# Designing a minibinder for a STAS/SEC14 domain-containing protein

The target is a STAS/SEC14 domain-containing protein from Lysobacter dokdonensis.

Target sequence: MVRVTYFGEVGFGERTEAIQSAASLMAQAGCHQLLVDFSNARVFEEGQTARADYLARMIVAPWPDHTRIAPLNAPQSALFPGQIGGAVRGIEVRGFFVEREAIDWLVGIAPTRDQSAPSALG

Starting binder: SRRVPYGYIFEVDRPRPAADGRPYYRLDYAFYSSEDGRRRRGRRAFPTRAALLAELRRLRREFLAR

Here is the predicted structure of the unmutated complex.
């Protein structure tokens, strides 16, 4: 498993650089699970140009096949673009508020809940 | 305009064989110091997960602040 920990004020520029590096590291390490920890970060709001660049970089990143990405304590403004890019690329992106539940899902143990799913899917 | 360091730290918590076939754990980090604006980067390899976690705690204490 690869873990990215953000800290301080984080915008799409920092996240773009981090996801490119994370995907490359996962490919080199043969890892298919990524935990993205926002617990101690403040996500900075940015314009549509920065968002579009992030989405493009997410889609073209060298993710291994069957990659799972679990953003931990991510605000919706950070989570939603990752989920869109993941859906376009064909990889799973699922948000969590509890690290144990995120890790359980990443390793293939069914989580009890996630922050991104409507309860109607339950 | 930013008053605290910001950035990201990567850790690999699964062993990967080194060139000699021995497992190792890898820590990559990049962040910006708000004091001088310099980008601080590092890439370290550790023989054990415990050594990686000790270095991560040191980085958290020194740069992630309170």
């Amino acid at each position: 498993m690869v873990r990215v920990t953000y800290f301080g004020e984080v915008g799409f520029g920092e996240r773009t650089e981090a996801i490119q590096s994370a995907a490359s590291l996962m490919a080199q390490a043969g890892c298919h699970q990524l935990l993205v920890d926002f617990s101690n970060a403040r996500v900075f709001e940015e314009g549509q140009t920065a968002r579009a660049d992030y989405l493009a970089r997410m889609i073209v990143a060298p993710w291994p096949d069957h990659t799972r990405i679990a953003p931990l304590n991510a605000p919706q403004s950070a989570l939603f673009p990752g989920q869109i890019g993941g859906a376009v690329r064909g990889i799973e992106v699922r948000g969590f508020f509890v690290e144990r539940e995120a890790i359980d899902w990443l390793v293939g143990i069914a989580p009890t809940r996630d922050q991104s799913a409507p309860s109607a899917l339950g | 305009s930013r008053r605290v360091p910001y950035g990201y730290i990567f850790e690999v918590d699964r062993p990967r064989p080194a060139a000699d076939g021995r497992p190792y754990y890898r820590l990559d980090y990049a962040f910006y110091s708000s004091e001088d604006g310099r980008r601080r980067r590092g890439r370290r390899a550790f023989p054990t997960r415990a050594a990686l976690l000790a270095e991560l705690r040191r980085l958290r204490r020194e740069f992630l602040a309170r």

All structures and binding outcomes here are computed predictions, not laboratory measurements.

## The binder's first and second strands

Round 1 replaces E with R at position 11, and the predicted effect on binding is unfavorable. Binder E11 pairs its backbone with target R3 and packs against that residue. The variant has no reliable pose, perhaps because the two arginines repel each other. The starting design remains the parent, the best design so far.

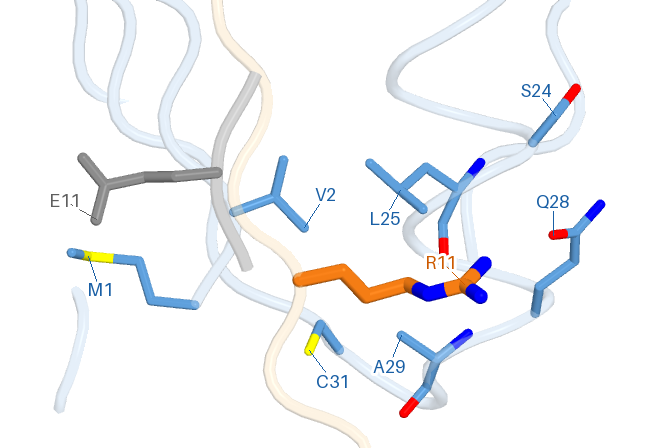
E to R at position 11, overlaid on the parent's pose near target M1, V2 and L25, with the old side chain gray, the new one orange and target residues blue. These views use one predicted model apiece and draw its polar contacts as dashes; the text follows the consensus of the predictions, so the two can differ.

Round 2 changes R to L at position 26, and predicted affinity holds about steady. In the second strand, R26 rests on target L25, which leucine only grazes. That contact seems to contribute little, and the parent stays.

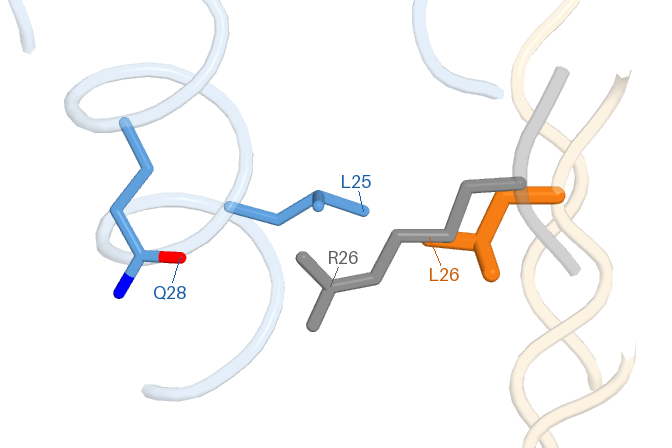
R to L at position 26, with target L25 and Q28.

With F changed to I at position 10 in round 3, the binder's hold is expected to tighten greatly. Both side chains pack against target V4, A18, S21, A22 and L25. The smaller, β-branched isoleucine may fit better between the target's strand and helix. Binder V12 also gains contact with target V2, and binder R41 forms a salt bridge with target E17. This variant becomes the parent.

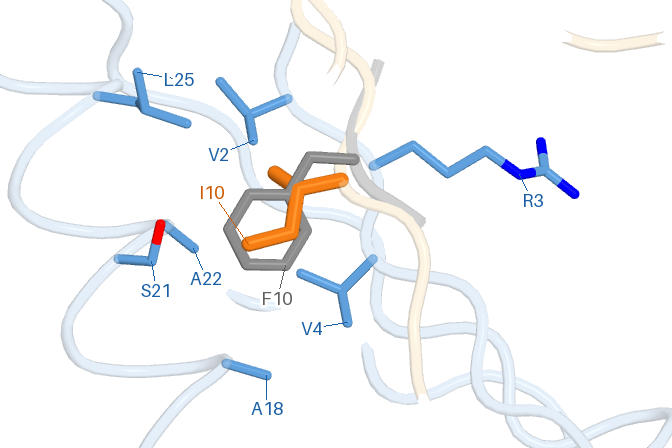
F to I at position 10, among target V4, A18, S21, A22 and L25.

Round 4 tries Y to I at position 8, with an unfavorable predicted effect. The tyrosine packs on target Y6, E17 and A18 and hydrogen-bonds to E17, whereas isoleucine touches Y6 and E14. Binder I10 also loses target S21. These losses may explain the result here, and the parent is unchanged.

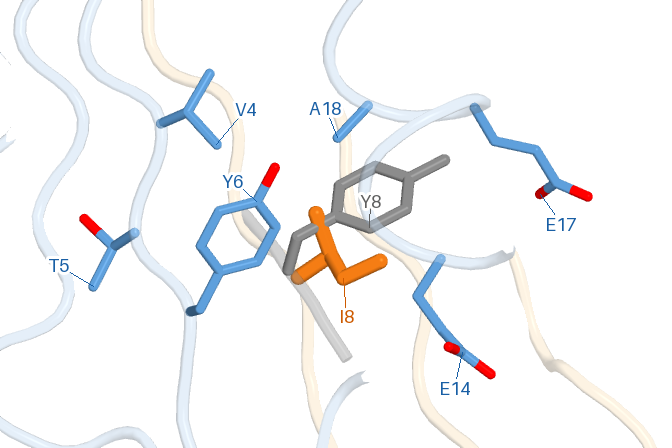
Y to I at position 8, with target Y6, E14, E17 and A18.

Round 5 changes G to I at position 7, and predicted affinity falls sharply. Binder G7 makes a backbone hydrogen bond with target F7, but the variant cannot be placed with confidence. A branched side chain probably crowds the paired strands, and glycine stays.

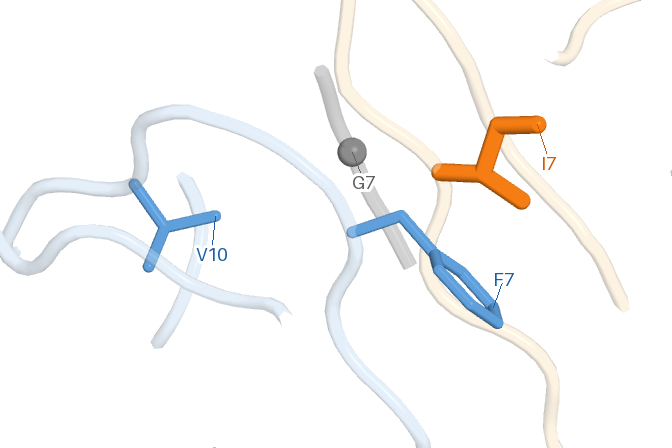
G to I at position 7, near target F7 and V10.

## The loops and the third strand

When round 6 changes R to L at position 16, the modelled hold tightens. The parent's loop arginine has no stable target contact, while leucine packs on target Q28 and A29, plausibly covering nonpolar surface at the helix end. Binder D13 gains packing and a hydrogen bond with target M1, although binder L64 leaves target F7. The replacement is carried forward.

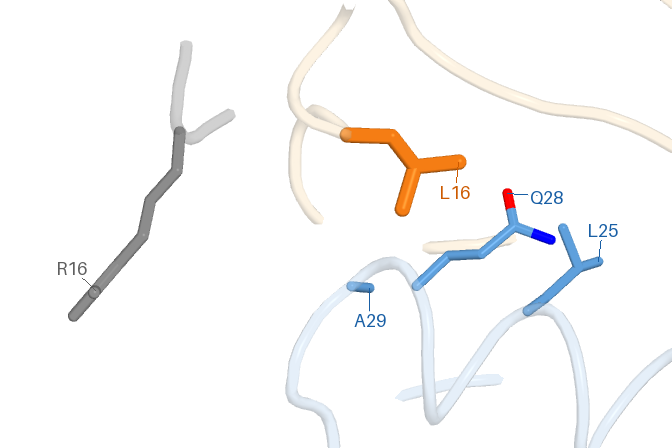
R to L at position 16, with the old binder overlaid on the new pose near target Q28 and A29.

Round 7, R to I at position 2, is computed to be unfavorable. From its loop, R2 forms a salt bridge with target E14, hydrogen-bonds to the backbone of E9, and packs on E9 and F44. Isoleucine keeps none of this, which likely outweighs a regained contact between binder I10 and target L25. The parent stays.

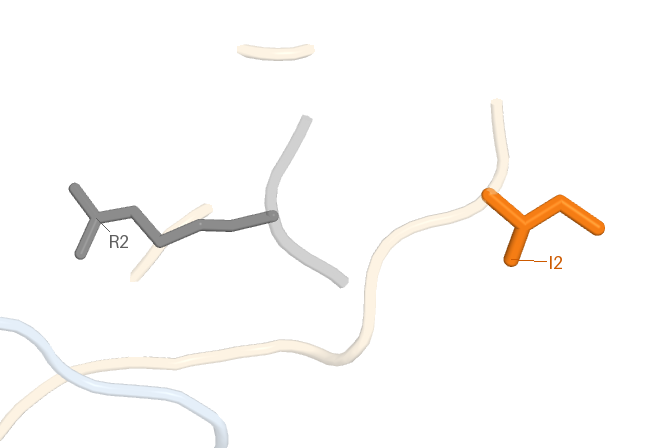
R to I at position 2, with the old binder overlaid on the new pose and no target residue near enough to draw.

Round 8 changes R to H at position 39, and predicted affinity is little changed. Histidine gives up the third-strand arginine's salt bridge with target E17, but binder Y32 gains a hydrogen bond to E17, possibly compensating. Binder L64 also takes over from F63 against target F7. The parent is retained.

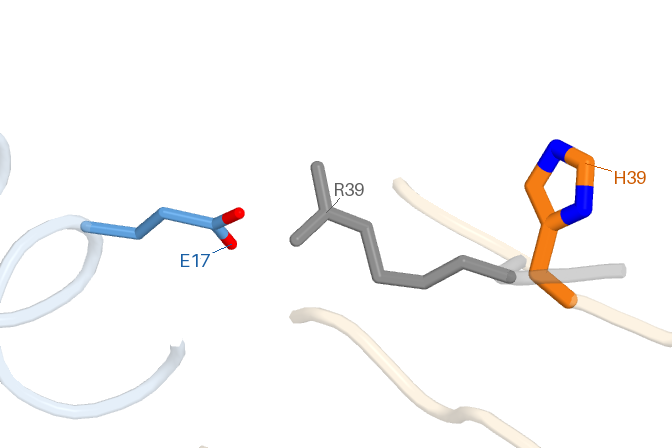
R to H at position 39, with target E17.

## Along the paired strand

Round 9 returns to Y to I at position 8, and the hold is now predicted to tighten. Isoleucine again touches target Y6 and E14 and gives up E17 and A18. Elsewhere, binder R26 gains a hydrogen bond to target Q28, and binder R60 and L64 settle on target F7, while binder R2 and Y6 lose some packing on the target's G8–E9 loop.

The only sequence difference from round 4 is binder L16, so the value of this replacement appears to depend on how the whole binder sits. The variant becomes the parent.

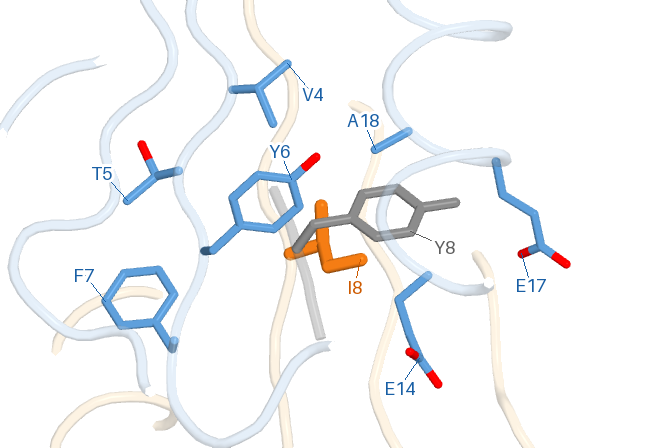
Y to I at position 8, with target Y6, F7, E14 and E17.

Round 10 replaces I with F at position 9, an unfavorable change in the model. Both residues pair with the backbone of target T5 and pack on F7. Binder L64 loses target N40, hinting that the larger ring nudges the binder's helix. Isoleucine stays.

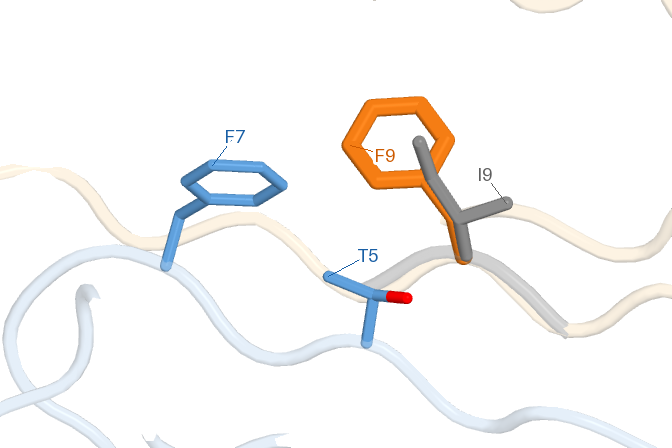
I to F at position 9, with target T5 and F7.

Round 11 changes I to P at position 10, and predicted affinity drops steeply. Binder I10 packs on target V4, A18 and A22, while the variant has no dependable pose. Proline lacks a backbone NH and probably distorts the strand, so it is not kept.

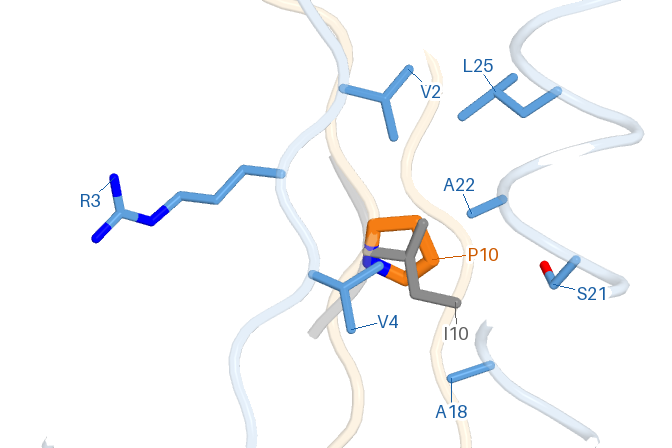
I to P at position 10, near target V4, A18 and A22.

With P changed to K at position 5 in round 12, the hold is expected to strengthen. Proline only brushes target F7, G8 and E9, whereas lysine makes a backbone hydrogen bond with E9. Restoring a backbone NH plausibly extends the strand pairing, although binder V4 loses its contact with E9. This variant becomes the parent.

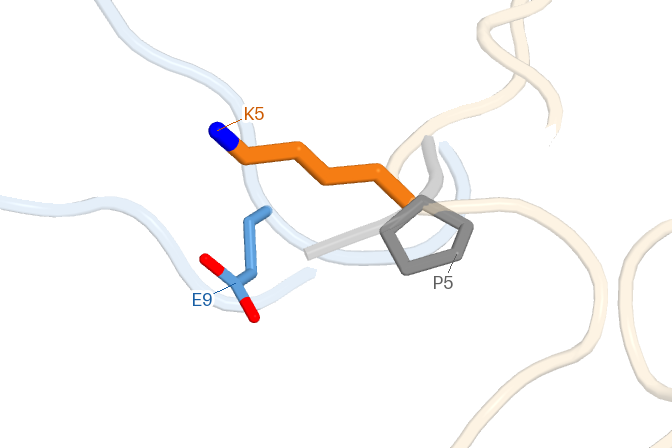
P to K at position 5, with target E9.

Round 13, V to R at position 4, is predicted to be strongly unfavorable. The loop valine has no lasting target contact, while arginine bonds to the backbone of target E9 and forms a salt bridge with E14. However, binder I10 loses target A22, and binder L64 loses F7 and N40. The new polar contacts may pull the binder away from better packing, and the parent stays.

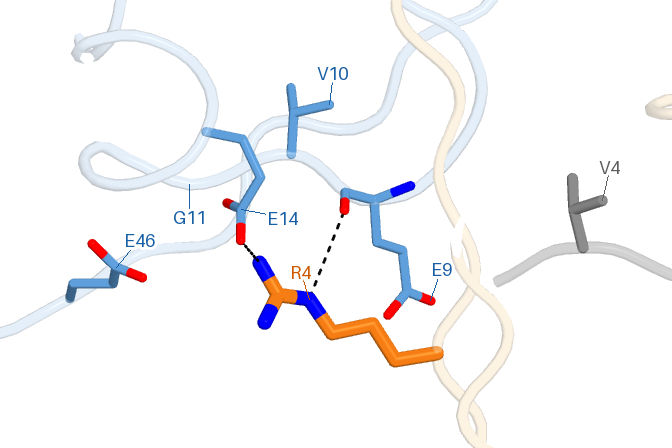
V to R at position 4, with the old binder overlaid on the new pose near target E9 and E14.

## Across the sheet and helix

Round 14 changes R to E at position 40, and predicted affinity falls markedly. Neither residue makes steady target contact from the third strand, yet binder R26 loses target Q28, and binder L64 loses F7 and N40. Reversing the charge may act indirectly, through the binder's fold or its electrostatics. Arginine stays.

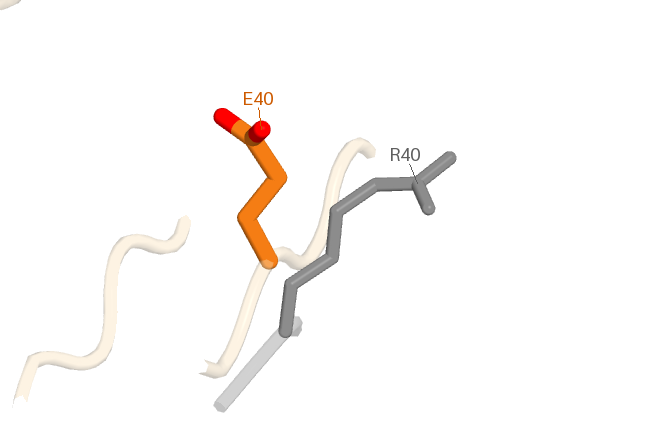
R to E at position 40, with no target residue near enough to draw.

With G changed to L at position 7 in round 15, the modelled hold loosens greatly. Leucine keeps the backbone bond to target F7 and packs on it, but binder L64 loses F7 and N40. New contacts from binder Y6 to target V10 and binder R39 to target E17 evidently do not compensate. As in round 5, a bulky side chain seems to lack room, and glycine remains.

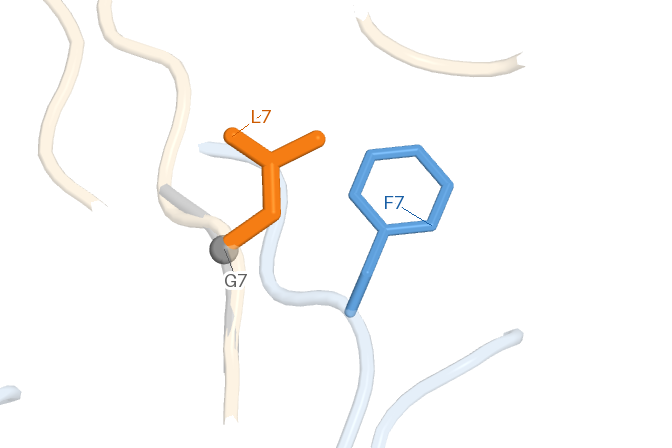
G to L at position 7, beside target F7.

Round 16 replaces L with Q at position 52, and the computed effect is unfavorable. Neither helix residue has a stable target contact, and binder F63 gains one with target G8, so the contacts do not explain the result. The parent is kept.

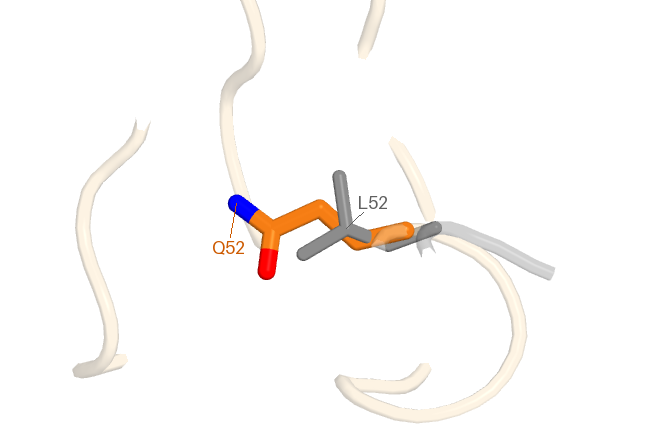
L to Q at position 52, with no target residue near enough to draw.

Round 17 changes R to P at position 26, and predicted affinity declines. Proline still touches target L25 but loses the hydrogen bond to Q28, while binder R39 regains its salt bridge with target E17. Since leucine was tolerated in an earlier parent, strain on the strand may matter alongside the lost bond. The parent stays.

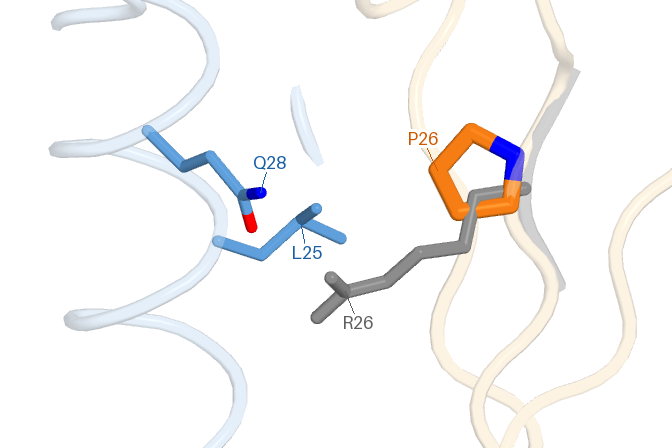
R to P at position 26, with target L25 and Q28.

With R changed to K at position 26 in round 18, the hold is expected to stay about the same. Lysine keeps the hydrogen bond to target Q28 and drops the packing on L25, again suggesting that this packing matters little. Arginine is retained.

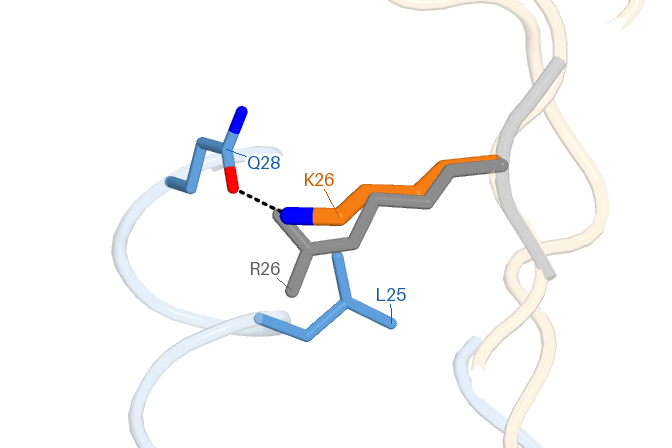
R to K at position 26, with target L25 and Q28.

## What the target wants from a binder

The best design carries P to K at position 5, Y to I at 8, F to I at 10 and R to L at 16. It has a confidently modelled interface and is predicted to bind far better than the starting design.

Final binder: SRRVKYGIIIEVDRPLPAADGRPYYRLDYAFYSSEDGRRRRGRRAFPTRAALLAELRRLRREFLAR

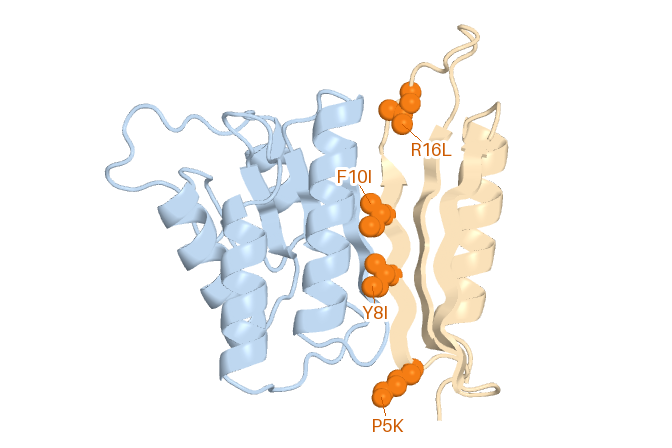
The final complex, with the target pale blue, the binder pale orange and the side chains that differ from the start as orange spheres.

The predictions favor a continuous strand in which binder positions 5, 7, 9, 11 and 13 pair with the backbone of target E9, F7, T5, R3 and M1. They prefer glycine at 7, isoleucine over phenylalanine at 9, and glutamate over arginine at 11.

Compact hydrophobic side chains suit the region between the target's strand and helix. Binder I10 meets target V4, A18 and A22, V12 meets V2 and L25, and L16 meets A29. With L16 present, binder I8 is favored against target Y6, E14 and A18.

Around this core, binder R60, F63 and L64 cover target F7, and binder R41 pairs with target E17. Arginine or lysine at 26 reaches target Q28. Arginine at 2 and 40 and leucine at 52 are best kept, despite having no steady contact in the final model.

The predictions disfavor proline in the strands, bulk at position 7 and arginine at 4. They also caution against gaining a local contact at the expense of packing elsewhere, particularly that of the binder's helix on target F7.